# Reading a Nanobody Interface on ParE, One Change at a Time

The surface covered here is mostly helical. The target offers a greasy strip from its helices, including L14, F18, V31, A34, L41 and V45, with the strand residues L4 and L6 beside it. Polar and charged groups are set among them: R11, K15, E22, R30, N35, S38, N42 and K46. A binder must therefore fill nonpolar ground while giving the polar groups suitable partners.

The target is ParE, a plasmid stabilization system protein from Flavobacterium; ParE proteins are the toxin halves of toxin–antitoxin pairs. The binder is a nanobody, a single antibody domain that usually makes most of its contacts through three loops, CDR1, CDR2 and CDR3. Both chains are numbered sequentially, not by an antibody scheme.

All structures are computer models, and every binding effect is a prediction scored from them, not a measurement.

Target sequence: MRKLVLTTLARENLKDVFEFIEAEFGVNSRVKFANKVSKSLNLIVKNPELFPKSELNIRIHKCVITKQSTLYYTYTIKEIKVLSVFDTRQNPSKIKKFI

Starting binder sequence: QVQLQESGGGLVQAGGSLRLSCAASGRISPDYNMAWFRQTPGKEREFVAAIFMLIGLTLYADSVKGRLTISRGNAKNTVSLQMNVLKPDDTAVYYCAASERLTRSEVEYWGQGTQVTVSS

The two are predicted to dock like this:
Amino acid sequence: MRKLVLTTLARENLKDVFEFIEAEFGVNSRVKFANKVSKSLNLIVKNPELFPKSELNIRIHKCVITKQSTLYYTYTIKEIKVLSVFDTRQNPSKIKKFI
Amino acid sequence: QVQLQESGGGLVQAGGSLRLSCAASGRISPDYNMAWFRQTPGKEREFVAAIFMLIGLTLYADSVKGRLTISRGNAKNTVSLQMNVLKPDDTAVYYCAASERLTRSEVEYWGQGTQVTVSS
């Protein structure tokens, strides 16, 4: 079973999205979003080829979590690395490149 | 069949601390997450804290942020709730929960609860 790791950027991205959703839509919406993130990550761990490759880099996969949120990851034989999470509702100036 | 067992409840003076633990027995799906809820008589169970077991992501209710800390325990399928700077308003029965989805209505497994009482 591959080890799942998040980069510093990915952890900060998720934290920022959780804080935004809680502030705008409340705790219940934050929990619902967290459930969707957890489900997506479990699917990636089971089969990292499940989601399509990114247009920018054929070694990076793109997992759409919701209409507003997309998770980018790569993987090797030993690990899955979550590189970034992008959410269209956030200020674009706060979102860093996933590479 | 999964059973959740809470421990560590008790009586404590305001400002004090307690550490709750929850251990799961039986076979739980590796996709599950764990949480703590609490309940006072006549009210619905309210969310306290959750941990998404795969990534260690934690979430907290606003009323407990900075005072309570959920973490994975040392043993498999174990979580802890470190409770600091306790207030009389924290008095409740605390329930451990396990489920793929942690919305209260979607919780699959509940513990039997442990009483926490905070005196003035």

In the starting model, CDR2 supplies most of the nonpolar contact: the binder's F52, L54, I55, L57 and L59 spread over the greasy strip. In CDR1, D31 forms a salt bridge with the target's K46, and N33 hydrogen-bonds to S38. In CDR3, R101 and L102 both meet N35. Framework residue K65 forms a salt bridge with E22. This design is the first baseline; a variant replaces it only when predicted to be better.

## 1. D31F with L54R

This variant changes two loops. In CDR1, D31 lies against the target's N42 and pairs with K46; in CDR2, L54 sits among L4, L41, N42 and V45. D31F swaps an acid for an aromatic ring, and L54R swaps a greasy side chain for a long, positively charged one.

Together the changes are predicted to be neutral, so the baseline stays as it is. F31 now touches M1, N42, V45 and K46, while R54 keeps only L4. Perhaps the ring's new nonpolar contact offsets the lost salt bridge, but the pair cannot be separated here.

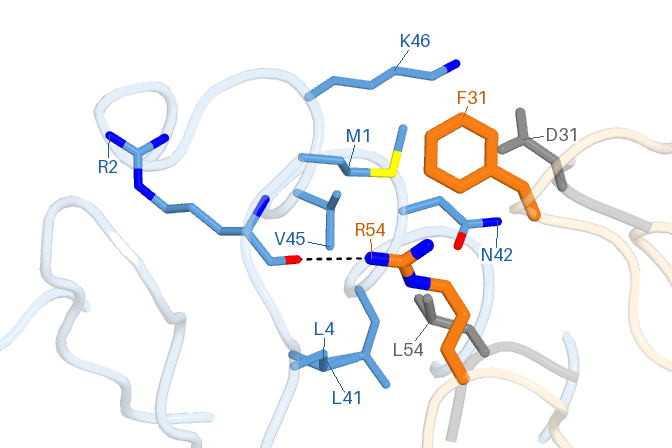
Close-up of D31F and L54R near the target's L4, L41, N42, V45 and K46, with old side chains gray, new ones orange and target residues blue. Throughout, dashed lines are the polar contacts of just the one model drawn; the text follows the consensus of the predictions, so the two can differ.

## 2. F52W with R101V

F52, in CDR2, rests on the target's A34 and S38. R101, in CDR3, lies against N35. F52W enlarges an aromatic side chain; R101V replaces a long charged one with a short greasy one.

The combination is predicted to be harmless but no improvement, and the baseline is kept. W52 hydrogen-bonds to the backbone of A34 and still touches that residue, but its contact with S38 is gone. V101 stays against N35. One contact is traded for another at position 52, which fits a level result without proving its cause.

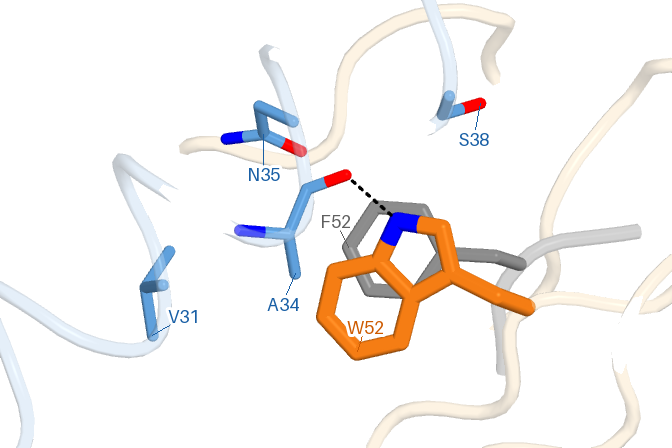
Close-up of F52W near the target's V31, A34, N35 and S38.

## 3. T103E

T103, in CDR3, only grazes the target's V31 and N35. This change puts a longer, negatively charged side chain in its place.

The change is predicted to be helpful, and T103E joins the baseline. E103 now lies against the target's K32, and the binder's framework residue F47 gains contact with V27. Opposite charges on E103 and K32 offer a likely reason, although the model shows contact there rather than a defined salt bridge.

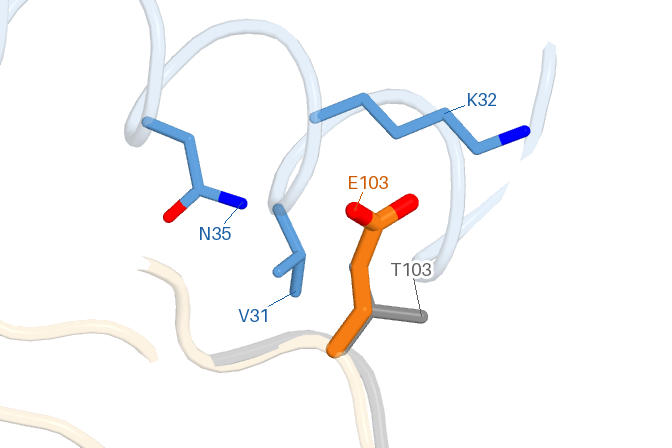
Close-up of T103E near the target's V31, K32 and N35.

## 4. L54E

In the current baseline, L54 touches the target's L41, N42 and V45. L54E places an acid at this largely greasy spot.

This is predicted to be very harmful, and the baseline stands. The model finds no reliable placement for E54, so there are no new contacts to interpret. A plausible cost is burying a negative charge beside L41 and V45. Charge of any kind is not the whole story, though, since arginine was tolerated here in the first variant.

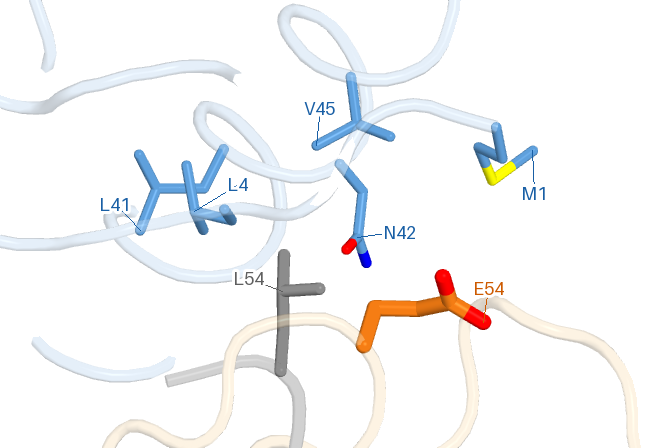
Close-up of L54E near the target's L4, L41, N42 and V45.

## 5. L59E with L102M

L59, at the far end of CDR2, covers the target's R30 and V31. L102, in CDR3, reaches N35 through a backbone hydrogen bond. L59E introduces an acid; L102M keeps a nonpolar side chain but makes it more flexible.

Large harm is predicted for the pair, so neither change is carried forward. Neither new residue has a trustworthy position in the model. Losing the greasy contact with V31 may contribute, but the two changes were made together and the blame cannot be assigned.

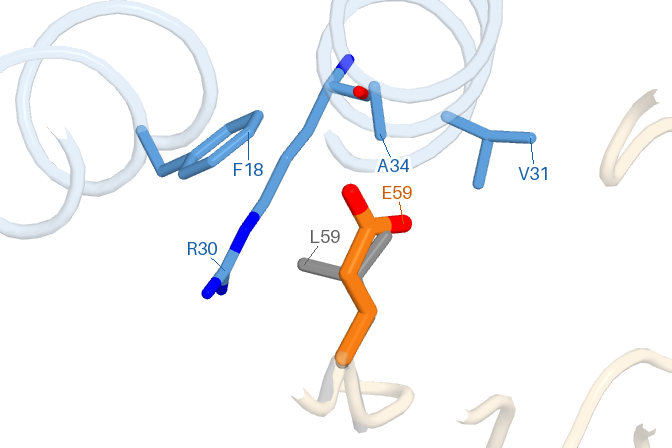
Close-up of L59E, laid onto the earlier design's pose, near the target's F18, R30, V31 and A34.

## 6. E103S

E103 is the CDR3 acid lying against the target's K32. E103S removes its charge and shortens the side chain, leaving a small hydroxyl much like the original threonine's.

The change is predicted to be severely harmful, and E103 remains in the baseline. S103 cannot be placed with confidence. Losing the negative charge near K32 is a reasonable explanation for the direction of the effect, but the contacts do not explain why the predicted loss is so large.

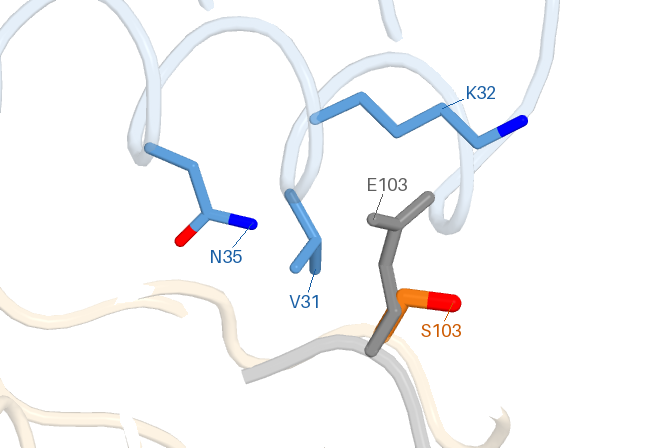
Close-up of E103S near the target's V31, K32 and N35.

## 7. N33D with E103S

Here the same serine change is joined by one in CDR1. N33 hydrogen-bonds to the target's S38, while E103 still touches K32. N33D replaces a neutral amide with a similarly sized acid.

Again the prediction is strongly harmful, leaving the baseline unchanged. The model gives no dependable pose for either residue. Since E103S alone was already predicted to do great harm, this variant says little about D33 itself.

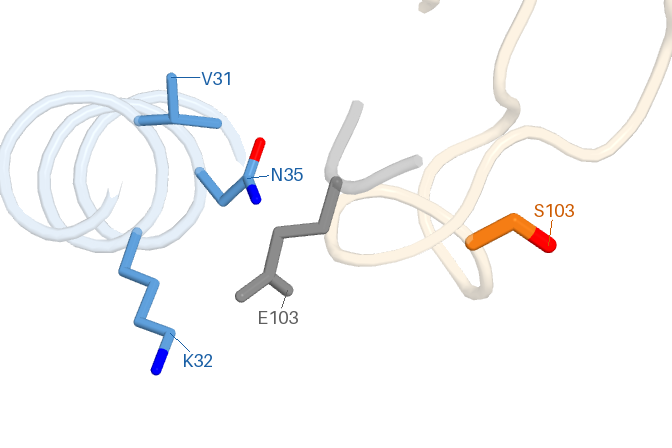
Close-up of E103S, laid onto the earlier design's pose, near the target's V31, K32 and N35.

## 8. N33L

This variant tests position 33 alone. N33 makes its hydrogen bond to the target's S38 from CDR1; leucine is of similar size but wholly nonpolar.

N33L is predicted to be highly harmful, and the baseline keeps its asparagine. L33 has no confidently modeled contacts. The likely reason is simple: leucine's side chain cannot form a hydrogen bond, so the polar S38 loses its partner.

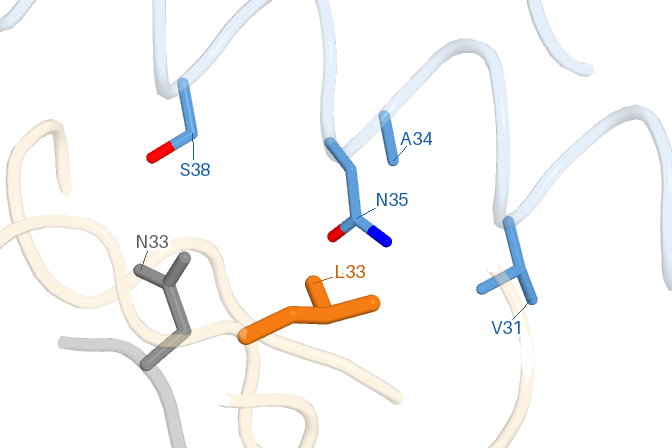
Close-up of N33L near the target's V31, A34, N35 and S38.

## 9. L54R

Arginine returns to position 54, this time without a change at D31 and with E103 in place. The leucine it replaces touches the target's L41, N42 and V45.

On this background the change is predicted to be helpful, and L54R enters the baseline. R54 hydrogen-bonds to N42 and keeps contact with V45, though F47 loses its contact with V27. Arginine probably suits this mixed spot because its long chain can lie along greasy neighbors while its charged end meets a polar one.

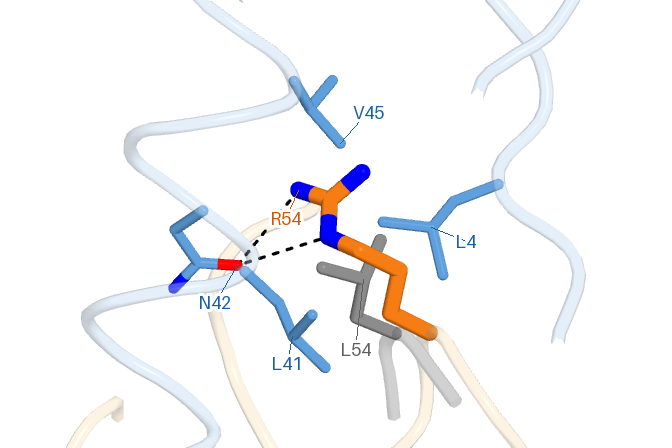
Close-up of L54R near the target's L4, L41, N42 and V45.

## 10. R54Y with L57Y

Both changes fall in CDR2. R54 holds the target's N42 and V45, and L57 lies against F18. Each becomes tyrosine, an aromatic side chain with a polar hydroxyl.

The pair is predicted to be very harmful, and the baseline does not move. Neither tyrosine settles into a reliable pose. Replacing R54 removes a charged, flexible side chain that had a hydrogen bond, which may matter, but the share due to L57Y is unknown.

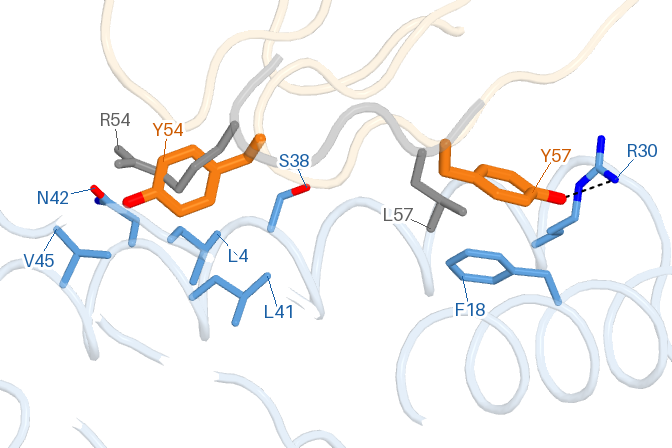
Close-up of R54Y and L57Y near the target's F18, L41, N42 and V45.

## 11. R101V

R101 lies against the target's N35 in CDR3. The valine change, seen earlier beside F52W, is now made alone on the updated baseline.

A helpful effect is predicted, so V101 is carried forward. V101 still touches N35, while the binder's F47 and L59 both gain contact with V31. A smaller, uncharged side chain may let the surrounding greasy residues sit closer, though this is only an inference from the added contacts.

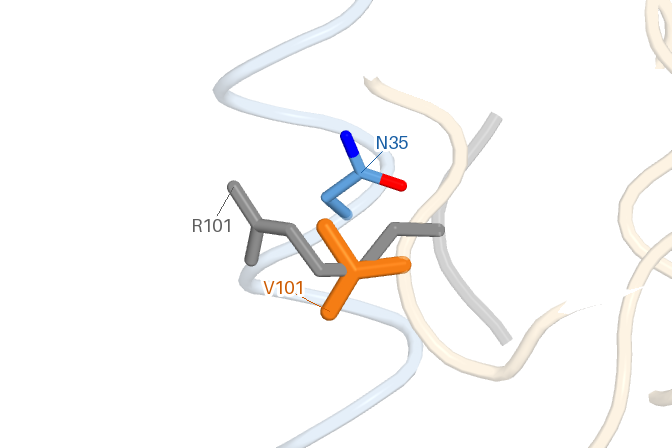
Close-up of R101V near the target's N35.

## 12. L59F

L59 covers the target's R30 and V31 from CDR2. L59F replaces it with a larger, aromatic side chain.

On this baseline the change is predicted to be harmful, though not drastically, and leucine stays. F59 reaches F18, R30 and A34, but it no longer touches V31. Elsewhere, F47 loses V31 and E103 loses K32. Those losses may outweigh the ring's broader reach.

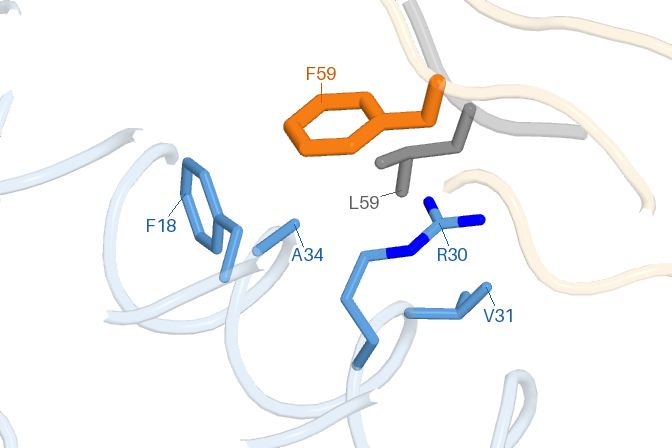
Close-up of L59F near the target's F18, R30, V31 and A34.

## 13. G56D with L102I

G56, in CDR2, has no steady contact with the target. L102, in CDR3, makes its backbone hydrogen bond to N35. G56D adds an acid, and L102I swaps one greasy side chain for another of branched shape.

Together these are predicted to be helpful, and both join the baseline. D56 comes only marginally within reach of the target's R11, I102 keeps the backbone bond to N35, and E103 loses its contact with K32. The opposite charges of D56 and R11 may help a little, but the contacts do not clearly explain the gain, nor can it be divided between the changes.

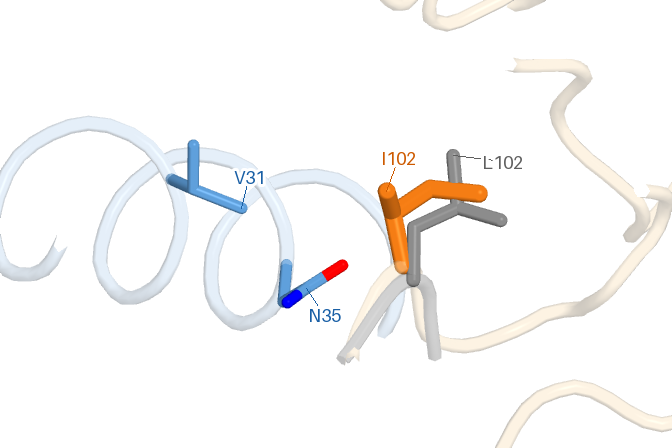
Close-up of L102I near the target's V31 and N35.

## 14. L59F with V101I and V107I

The phenylalanine change returns with two others. L59 touches the target's R30 and V31, V101 touches N35, and V107, also in CDR3, has no steady target contact. Both valines become isoleucine, which is slightly larger and equally nonpolar.

This combination is predicted to be helpful, and all three changes enter the baseline. F59 again meets F18, R30 and A34; I101 stays on N35, and I107 still makes no steady contact. L59F looked harmful alone on an earlier baseline, so its value seems to depend on its surroundings. Which change drives the gain remains unknown.

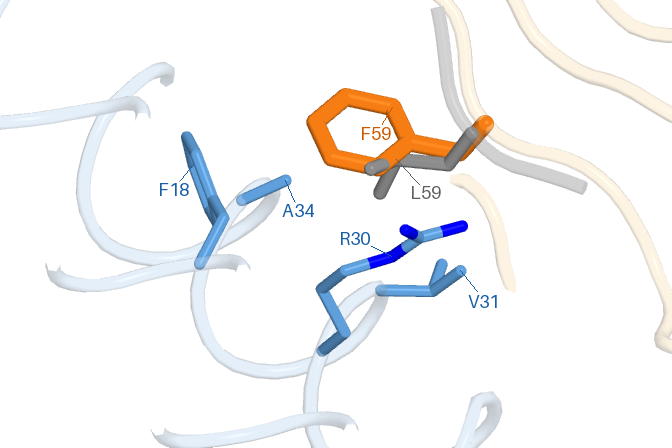
Close-up of L59F near the target's F18, R30, V31 and A34.

## 15. D31S

In this baseline, D31 touches the target's N42 and hydrogen-bonds to it through its own backbone; its original salt bridge with K46 is no longer present. D31S substitutes a small, neutral side chain.

The change is predicted to be neutral, so the baseline keeps D31. S31 makes the same contact and the same backbone hydrogen bond. Because that bond does not use the side chain, losing the acid may matter little here.

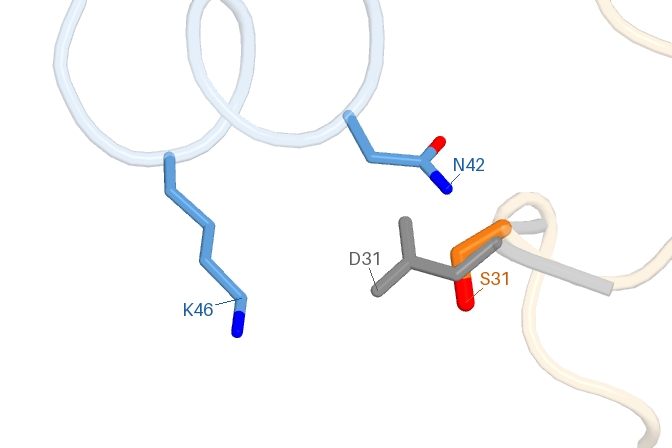
Close-up of D31S near the target's N42 and K46.

## 16. D31S with N33L and F52L

Three changes meet in this variant. D31 holds N42 by its backbone, N33 hydrogen-bonds to S38, and F52 covers A34, N35 and S38, all on the target. The serine is joined by leucine at both 33 and 52.

The set is predicted to be very harmful, and none of it is kept. S31 preserves its contacts, but L33 merely brushes N35 and S38, and L52 retains only S38. Nearby, I55 gains L41 but loses F18, R54 loses L41, and I101 loses N35. The missing hydrogen bond from N33 is a likely contributor, given the earlier result for N33L alone; the effect of F52L is not isolated.

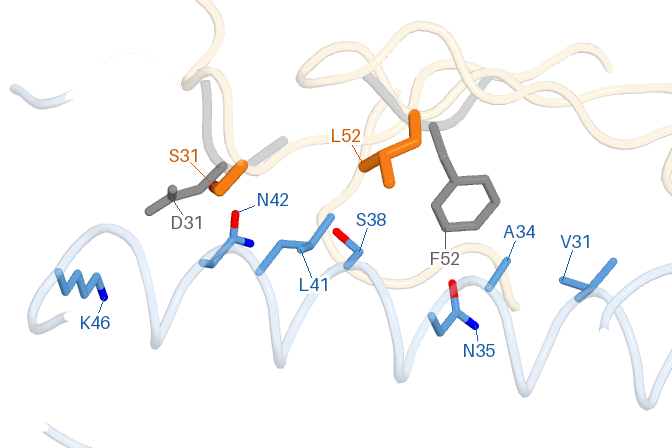
Close-up of D31S and F52L near the target's A34, N35, S38, N42 and K46.

## 17. R54S

R54 now touches the target's L4, L41 and V45 and hydrogen-bonds to N42. R54S cuts this long side chain down to a small hydroxyl.

Severe harm is predicted, and the baseline retains arginine. S54 has only faint contact with L4, L6, S38 and L41, and the hydrogen bond to N42 is gone. Serine is probably too short to replace arginine's combined greasy and polar contacts.

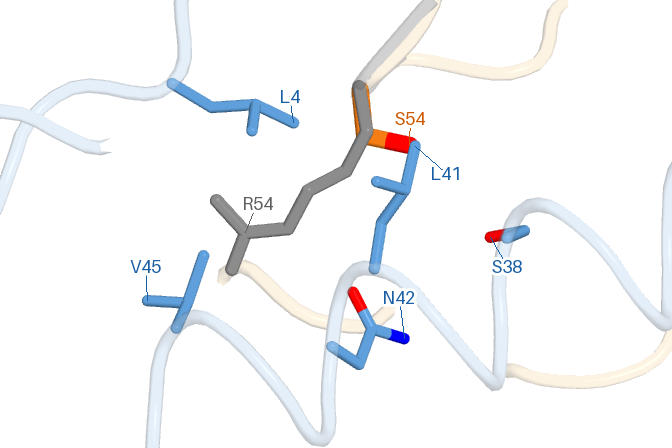
Close-up of R54S near the target's L4, S38, L41, N42 and V45.

## 18. I55F

I55, in the middle of CDR2, touches the target's L6, L14 and F18, and its backbone hydrogen-bonds to R11. I55F brings in a larger aromatic side chain.

Despite its size, the change is predicted to be neutral, and isoleucine stays in the baseline. F55 keeps all those contacts and adds A34, V37 and S38. More contact does not translate into a predicted gain, and the contacts themselves do not show why.

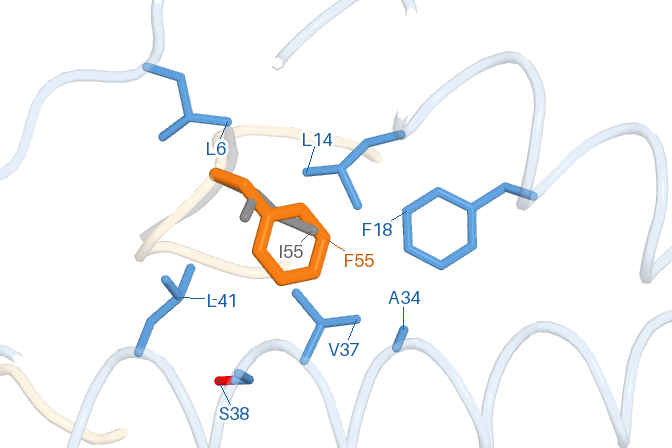
Close-up of I55F near the target's L6, L14, F18, A34, V37 and S38.

## The design that remains

The overall best is the variant that brought in L59F, V101I and V107I, built on the earlier accepted changes. Relative to the start it carries L54R, G56D, L59F, R101I, L102I, T103E and V107I. It is predicted to be far better than the starting design, and its interface is modeled with confidence. Whether it binds in reality is unknown.

Final binder sequence: QVQLQESGGGLVQAGGSLRLSCAASGRISPDYNMAWFRQTPGKEREFVAAIFMRIDLTFYADSVKGRLTISRGNAKNTVSLQMNVLKPDDTAVYYCAASEIIERSEIEYWGQGTQVTVSS

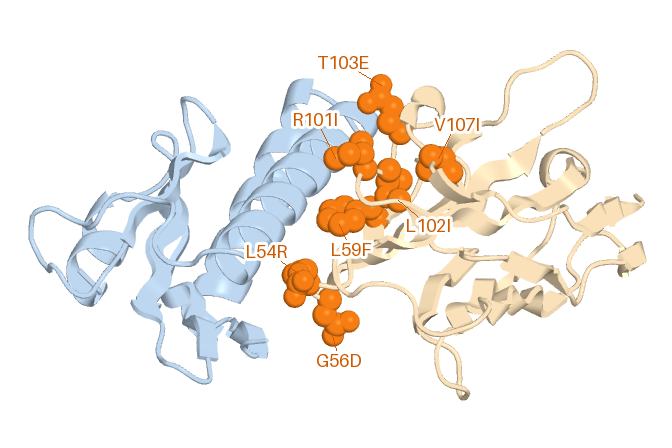
The whole final complex, with the target pale blue, the binder pale orange and the side chains that differ from the start shown as orange spheres.

## What this target wants from a binder

The predictions favor a CDR2 that covers the greasy strip while answering the polar groups at its edge. Position 54 is the clearest case. A long side chain that is both flexible and positively charged suits the target's L4, L41, V45 and N42. Arginine was predicted to help when introduced alone, while glutamate and serine were each predicted to do great harm. Tyrosine also fared badly, but only alongside L57Y.

Around that arginine, the predictions favor nonpolar side chains. Position 55 accepts isoleucine or phenylalanine against L6, L14 and F18. Leucine at 57 meets K15 and F18 in the final model. Phenylalanine at 52 covers A34, N35 and S38; tryptophan was tolerated in a pair, while leucine appeared only in a harmful trio. At 59, the choice between leucine and phenylalanine depends on the rest of the design, and glutamate is a doubtful choice, tested only with L102M.

In CDR1, position 33 calls for a side chain that can hydrogen-bond to S38. Asparagine does so, and leucine alone was predicted to be very harmful. Position 31 is more forgiving: in the later design, serine matched aspartate, with the backbone bond to N42 intact.

In CDR3, small greasy side chains suit position 101 beside N35. Valine was predicted to help on its own, while isoleucine arrived in a helpful group. At 102, isoleucine preserves the backbone bond to N35, though its separate effect is unknown. Glutamate is favored at 103 over threonine and serine. The nearby K32 offers a possible reason, but that contact is absent from the final model, so the explanation remains incomplete.

The main things to avoid, on these predictions, are an acid or a short side chain at 54, a side chain at 33 that cannot hydrogen-bond, and the loss of the acid at 103. Two cautions apply more widely: added contact does not guarantee a predicted gain, and a change that fails on one background may belong to a successful combination on another.